Client: The target is an AraC family transcriptional regulator from Eubacteriales, possibly a single domain of it.

Target sequence: MMFKGIGRTFSTENDQQYETIGAFWDELAAKYGRANLQGLGYGWTNRSIEYVIGLIDGEIDGADRTVELPDTGWVTVRGKTADLGKIYEKIYQEGRLSNEIERFTDSGDCEIMYRR

Starting minibinder: SELLREFRRGLDRIKDAYERGETTSEETRERLLALLREFVGKFPEGDPRRAALERAIRFIEESPKEVPDLFAYLWVIRRYLERQ

This is the structural model for those sequences.
């Protein structure tokens, strides 16, 4: 499957990516609506993460990155956005991820698809 | 560690009150800021945990994020504090 969108590289030093990716989401959500977008995290290094805001098998205006993803091996977790930090803490207790895809609703629900 | 367990319990208490409808979004933001300000004073200047709490205060004050996103964010901050 293909994930297409606007991509940026974020520093993970001092866990700053949670603020800077959050601001990236706010920018695009203001333009397209958060519920109409998905977020892909991939390509971690010791100091960085790649993050693309866009769509699986779709495209937003200004898309500058396409990421080919495996069709299999995904685990799906659903919950409340307010619990997102706890959801990831549990996921990371089991190991590192190769990919994560985030979706959010206007009603405060989230869905995390991830691969190890 | 006992200090950070108190911080975690403070976050959970504020979240539970919000989810039960006992506080508005604005009241919840004010309680989160009060909790963060209380814990800033428990670390000396130059401590990376104090700097992270100060950064979190500015983020909440300046950010348009809704309360559910603030809980998600502050849980990550809590984890950062515990790892220092």
């Amino acid at each position: 499957m293909m994930f297409k969108g606007i991509g940026r590289t974020f520093s993970t030093e001092n866990d700053q990516q949670y603020e800077t990716i959050g601001a990236f989401w706010d920018e695009l959500a203001a333009k397209y609506g958060r519920a109409n977008l998905q977020g892909l995290g991939y390509g971690w290094t010791n100091r960085s993460i790649e993050y693309v805001i866009g769509l699986i098998d779709g495209e937003i205006d200004g898309a500058d990155r396409t990421v080919e993803l495996p069709d299999t091996g995904w685990v799906t977790v659903r919950g409340k956005t307010a619990d997102l930090g706890k959801i990831y803490e549990k996921i990371y207790q089991e190991g590192r991820l190769s990919n994560e895809i985030e979706r959010f609703t206007d009603s405060g629900d989230c869905e995390i698809m991830y691969r190890r | 560690s006992e200090l950070l367990r108190e911080f975690r319990r403070g976050l959970d208490r504020i979240k539970d009150a919000y989810e039960r409808g006992e506080t508005t979004s604005e009241e919840t933001r004010e309680r989160l800021l009060a909790l963060l300000r209380e814990f800033v004073g428990k670390f000396p200047e130059g401590d990376p945990r104090r700097a992270a709490l100060e950064r979190a205060i500015r983020f909440i004050e300046e950010s348009p994020k809704e309360v559910p996103d603030l809980f998600a964010y502050l849980w990550v901050i809590r984890r950062y504090l515990e790892r220092q």

Consultant: All structures and binding effects here are computed predictions, with no experimental measurement behind them.

Client: What does S25A, in the binder's second helix, do?

Consultant: It is predicted to strengthen binding. Neither serine nor alanine has a lasting contact with the target here, though binder Y73 gains packing against target Y18 elsewhere. Alanine favors helices more than serine does, so it may support the binder's fold, but that is an inference. This variant becomes the parent sequence.

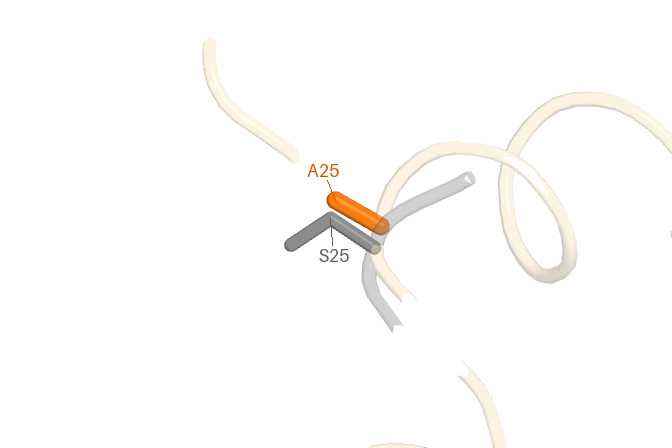
S25A, with no target residue near enough to draw; close-ups show the old side chain in gray, the new in orange and target residues in blue. The close-ups each come from a single predicted structure, whose polar contacts are dashed; the text goes by what most predictions agree on, which may be fewer bonds.

Client: What about P68L with V76K, both in helix 4?

Consultant: The pair is predicted to weaken binding greatly. Binder P68 rests against target T81 and A82, whereas leucine keeps only A82. At position 76, lysine lies against target Y18 just as valine does. The compact proline ring may fit its patch better, but this variant cannot separate the two replacements, and neither is kept.

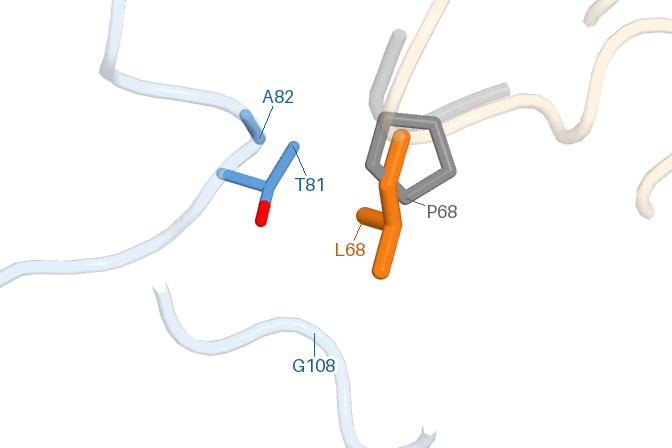
P68L beside target T81, A82 and G108.

Client: And D69A, in the same helix?

Consultant: It is predicted to destabilize the complex severely. Binder D69 forms a salt bridge with target R34, while the uncharged alanine only grazes target T81. Elsewhere, binder D12 loses its bridge to target K86, and binder W75 and R78 lose their polar bonds to target E89. New packing by binder F59 and A72 does not compensate. D69 stays, and its charge pair probably helps position the whole binder.

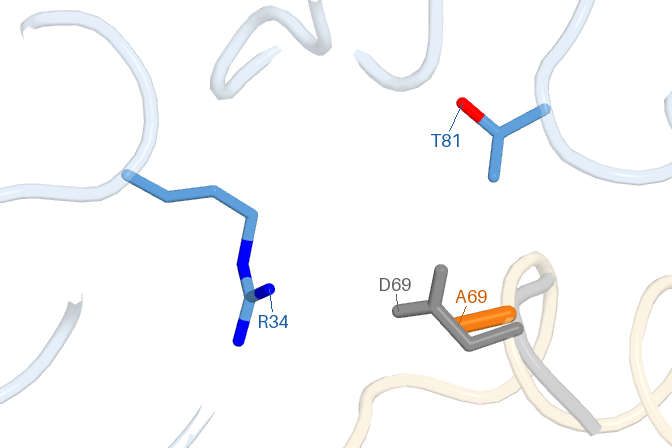
D69A with target R34 and T81.

Client: How does F59W in helix 3 fare together with V76A?

Consultant: Binding is predicted to weaken sharply, and the binder sits differently. In the parent sequence, F59 lies against target E19 and V76 against target Y18. In the variant, W59 meets target Q93 and hydrogen-bonds to its backbone, while A76 meets target Y92. Enlarging one side chain while shrinking another may spoil the original fit, though either could be responsible.

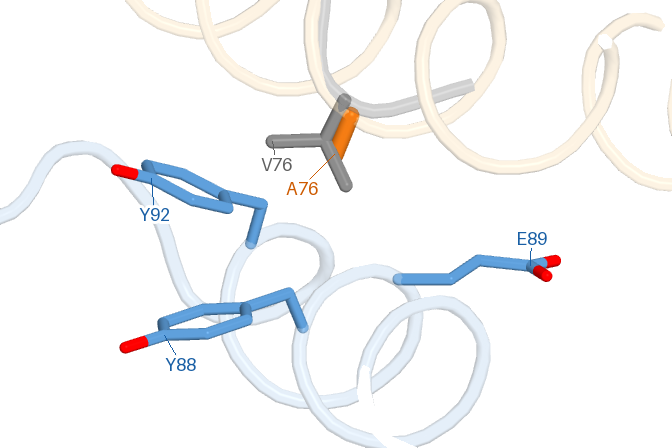
V76A near target Y88, E89 and Y92, with the old binder overlaid on the new pose.

Client: The binder has its own E19, in helix 1. What happens with E19D?

Consultant: This replacement is predicted to weaken binding greatly. Binder E19 sits close to target D83, another negative charge, and the shorter aspartate leaves it and just brushes target N46. Binder K15 also parts from the similarly charged target K86. Relieving repulsion would ordinarily help, so these contacts do not explain the result.

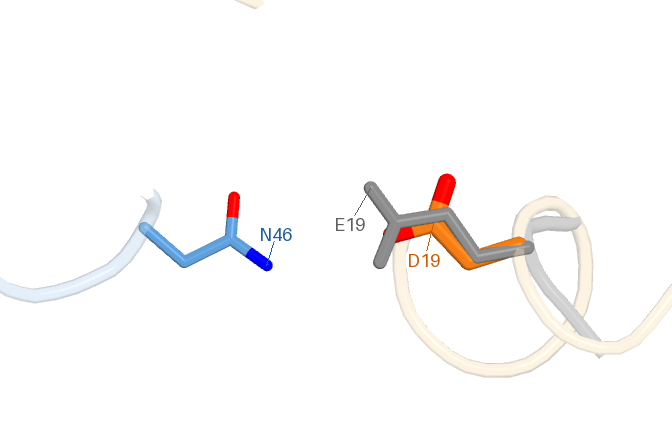
Binder E19D near target N46, with the old binder overlaid on the new pose.

Client: What of R55H in helix 3 combined with Y80E in helix 4?

Consultant: Together they are predicted to destabilize the complex severely, and the variant has no reliable placement. Binder R55 normally hydrogen-bonds to the backbone of target N14 and pairs with target E19. Binder Y80 hydrogen-bonds to the same N14 and lies against it and target D15. Histidine is shorter than arginine and mostly neutral, while glutamate would bring a negative charge toward D15, so either could do harm.

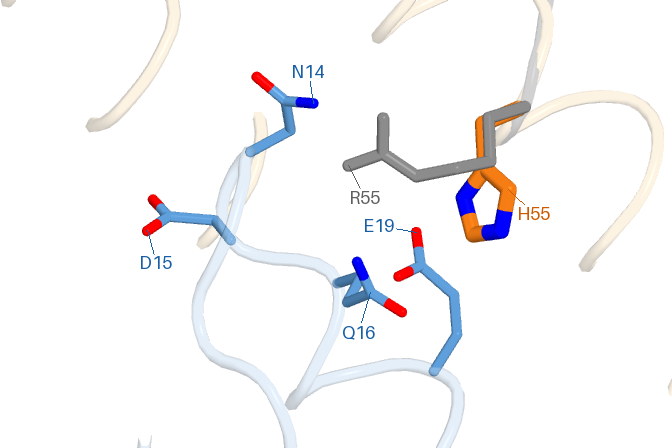
R55H overlaid on the earlier pose, with target N14, D15, Q16 and E19.

Client: Back at binder position 19, what does E19Y do?

Consultant: It is predicted to weaken binding drastically, leaving the binder's position uncertain. Tyrosine removes the like charge near target D83 but adds a bulky ring. Since both a smaller acid and a neutral aromatic fare poorly, glutamate may have a role that its target contacts do not reveal. It remains in the parent sequence.

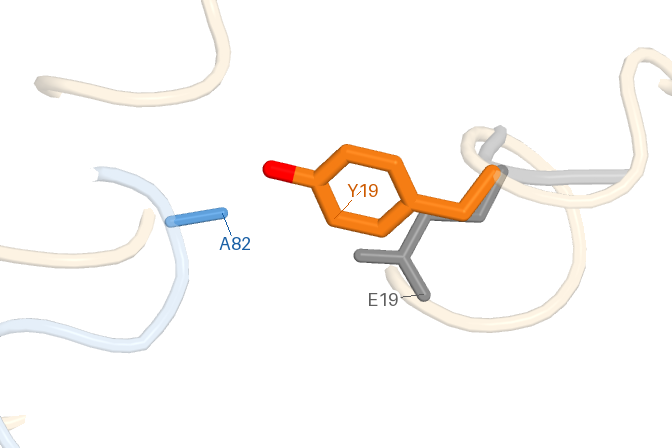
Binder E19Y overlaid on the earlier pose, beside target A82.

Client: And K65E, in the loop before helix 4?

Consultant: Reversing this charge is predicted to destabilize the complex greatly, and no dependable arrangement emerges. Binder K65 lies along target G22 and D26, hydrogen-bonding to the backbone of the first and forming a salt bridge with the second. Glutamate can supply neither bond and would probably repel D26.

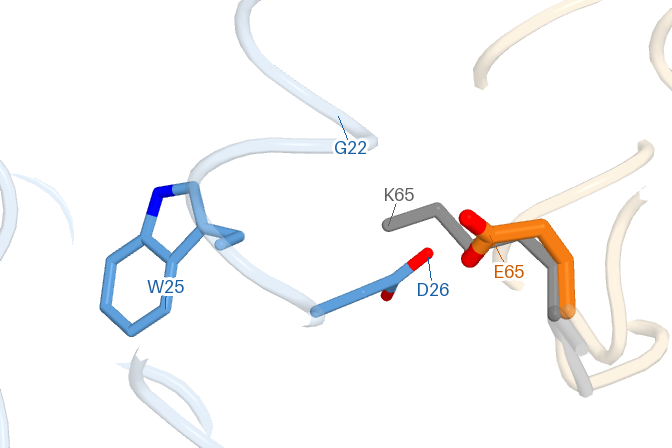
K65E overlaid on the earlier pose, with target G22, W25 and D26.

Client: What does R55S do as a single replacement?

Consultant: It is predicted to weaken binding severely, with no trustworthy placement of the binder. Serine has no charge to offer target E19 and is probably too short to reach the backbone of target N14. With binder Y80 untouched, this variant points to the long, positive arginine as important in its own right.

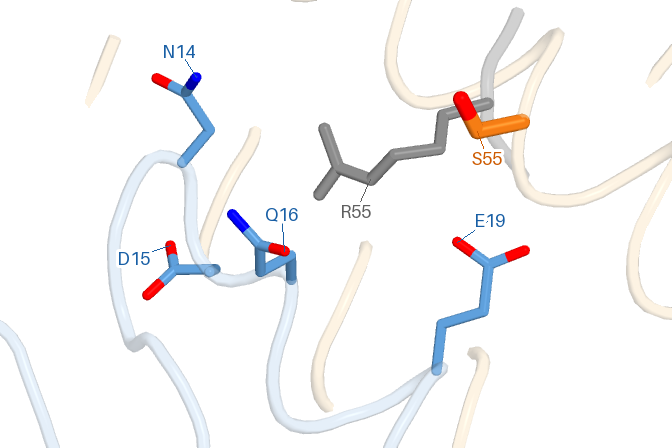
R55S with target N14, D15, Q16 and E19.

Client: What is the effect of D12F in helix 1 along with P68D?

Consultant: The two are predicted to weaken binding greatly, and the binder moves to a different position. F12 gives up the salt bridge to target K86 and lies against target N14. D68 leaves the proline's patch on target T81 and A82 to form a salt bridge with target R96. Losing one charge pair or putting an acid on that uncharged patch could each unsettle the original arrangement, and neither replacement is kept.

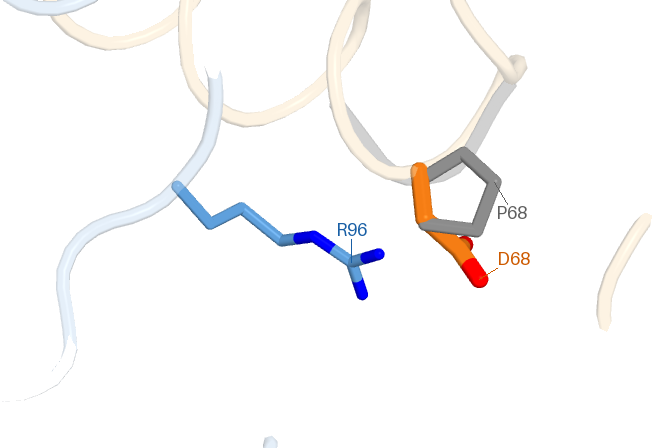
P68D beside target R96, with the old binder overlaid on the new pose.

Client: How about A72Y, in helix 4?

Consultant: Tyrosine there is predicted to destabilize the complex greatly. Binder A72 makes only glancing contact with target T81, A82, L84 and G85, which can look like room to fill. The variant cannot be placed with confidence, however. A likely reading is that the helices approach too closely here to admit an aromatic ring.

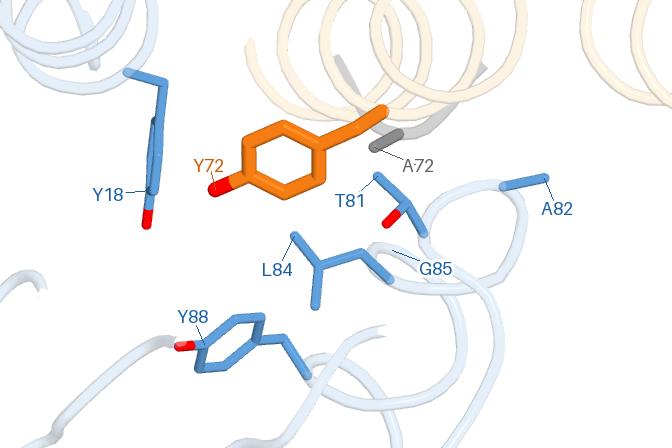
A72Y among target Y18, T81, A82, L84, G85 and Y88.

Client: What comes of pairing K65L with V76I?

Consultant: The combination is predicted to weaken binding by a wide margin. Leucine loses the lysine's bonds to target G22 and D26 and merely skims D26. Isoleucine preserves the contact with target Y18, and binder A72 settles against target L84. The lost polar bonds at position 65 are the likelier cause, although V76I is not examined alone.

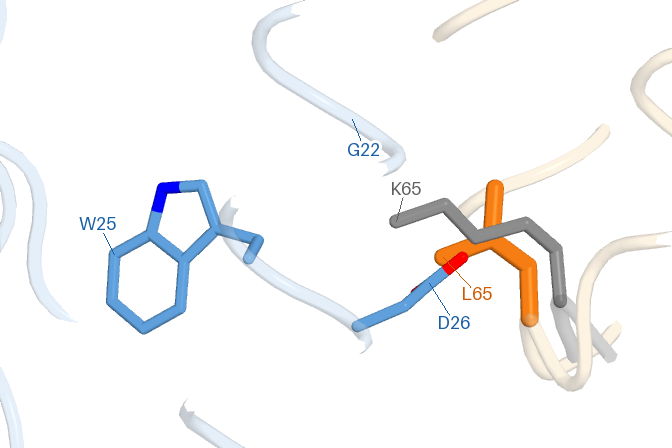
K65L with target G22, W25 and D26.

Client: And E26A in helix 2, together with V76K?

Consultant: This variant is predicted to strengthen binding. Binder position 26 has no persistent target contact before or after. K76 keeps the packing against target Y18 and also reaches target G85, plausibly through its longer chain, while binder R79 gains contact with target E89. Neither replacement can take sole credit, but lysine is evidently acceptable here, which casts suspicion on P68L in the earlier pairing. E26A and V76K both join S25A in the parent sequence.

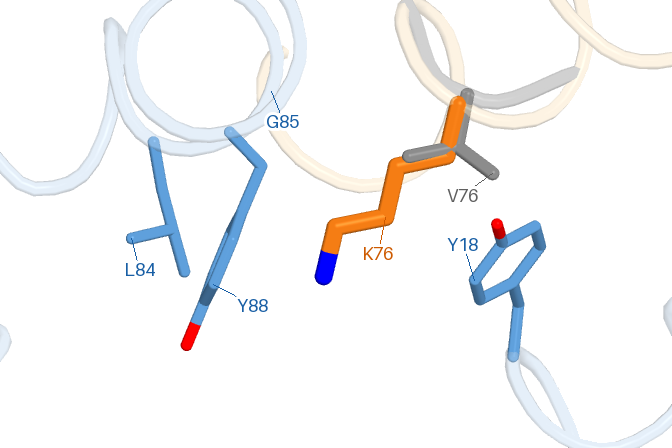
V76K with target Y18, L84, G85 and Y88.

Client: On that parent sequence, what do R8E in helix 1 and K65R do?

Consultant: They are predicted to weaken binding. Binder position 8 makes no regular target contact with either side chain. R65 retains the hydrogen bond to target G22 and the salt bridge to target D26, but loses the packing against D26 and brings its charge near target R34. That repulsion may be the cost, though this pair alone cannot rule out R8E.

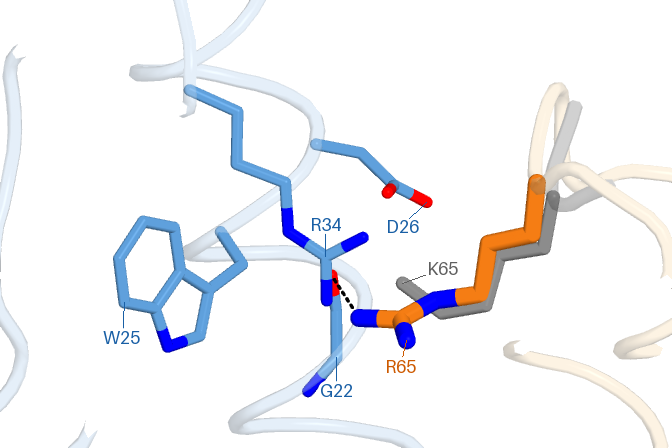
K65R with target G22, W25, D26 and R34.

Client: Then what about K65R by itself?

Consultant: Alone, it is also predicted to weaken binding. The contacts shift in the same way, with the polar bonds retained, less packing against target D26 and a like charge near target R34. R8E is therefore not needed for the loss. Positive charge seems insufficient at this site, where lysine's smaller tip may reach D26 while staying clear of R34.

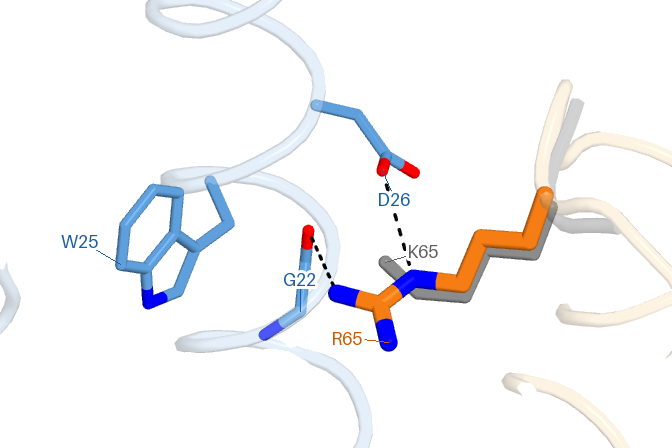
K65R beside target G22, W25 and D26.

Client: And K65R with F43Y, which lies in a binder loop?

Consultant: That variant is predicted to destabilize the complex. Neither phenylalanine nor tyrosine at position 43 engages the target consistently, and R65 again sits near target R34. The added hydroxyl apparently does not offset the arginine, so the parent sequence keeps F43 and K65.

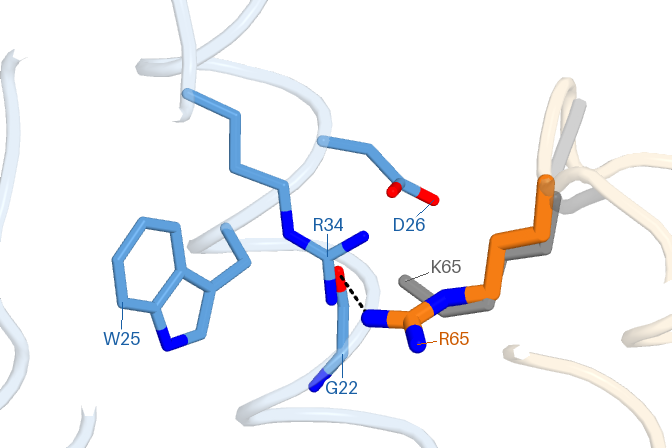
K65R and the surrounding target G22, W25, D26 and R34.

Client: What happens with K65N plus K76E?

Consultant: These are predicted to weaken binding drastically, and where the binder sits becomes unclear. Asparagine cannot replace the salt bridge from binder K65 to target D26. Glutamate puts a shorter, acidic side chain where binder K76 lies along target Y18 and G85. Other replacements of K65 already fare poorly, so the share due to K76E is unknown.

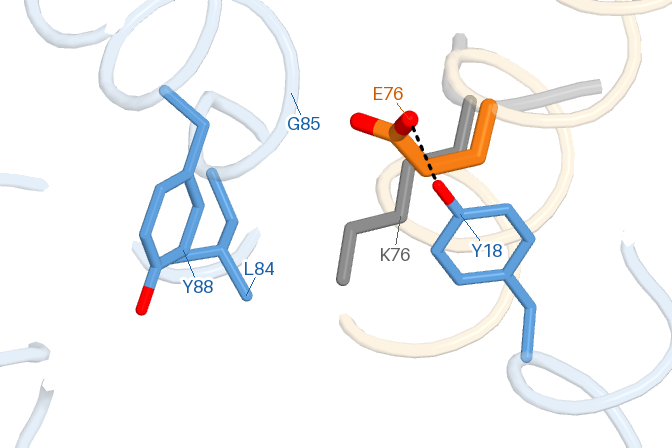
K76E with target Y18, L84, G85 and Y88.

Client: What does A52R, in helix 3, do?

Consultant: It is predicted to leave binding about the same. Binder A52 has no sustained target contact, whereas arginine hydrogen-bonds to the backbone of target N14 and D15 and forms a salt bridge with target E19. Binder R55 also gains packing against that glutamate. The cost of ordering and desolvating another arginine beside R55 may cancel the gains. The replacement is not carried forward.

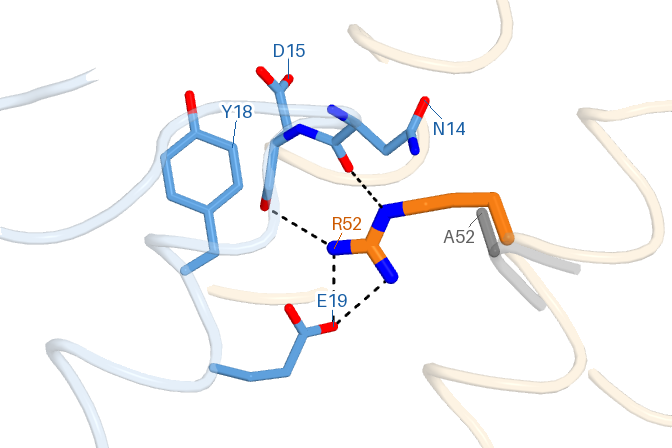
A52R with target N14, D15, Y18 and E19.

Client: Which design comes out best overall?

Consultant: The one carrying S25A, E26A and V76K. Together these are predicted to strengthen binding greatly over the starting design, and the interface is modelled with confidence.

Final sequence: SELLREFRRGLDRIKDAYERGETTAAETRERLLALLREFVGKFPEGDPRRAALERAIRFIEESPKEVPDLFAYLWKIRRYLERQ

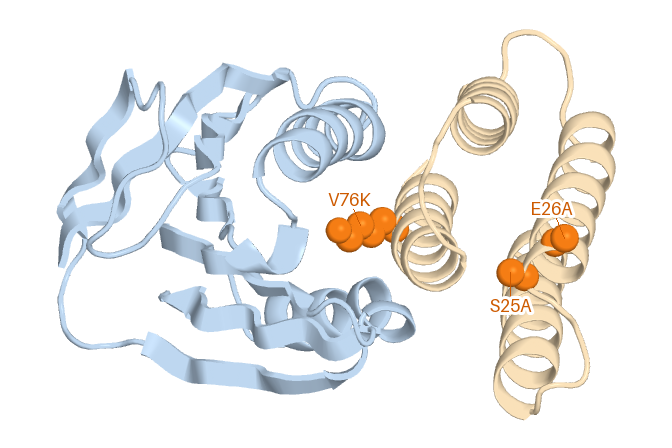
The whole final complex, with the target in pale blue, the binder in pale orange and side chains that differ from the start as orange spheres.

Client: So what does this target want from a binder?

Consultant: The predictions favor a close-fitting helix 4 supported by charge pairs. On the binder, that means an acidic D69 for target R34, a long, positive R55 for target N14 and E19, and specifically lysine at 65 for target G22 and D26. They also favor a small residue at 72 and probably proline at 68, while lysine at 76 suits target Y18 and G85.

The modelled interface also uses the binder's aromatic F59, F71, Y73, W75 and Y80, and salt bridges from binder D12, K15, R78 and R83 to target K86, D83, E89 and D15, respectively, though none of these is varied alone. Away from the interface, the favored design has alanines at 25 and 26.

The predictions argue against bulk at 72, against removing the charges at 55, 65 or 69, and against replacing binder E19 merely because it sits near a like charge.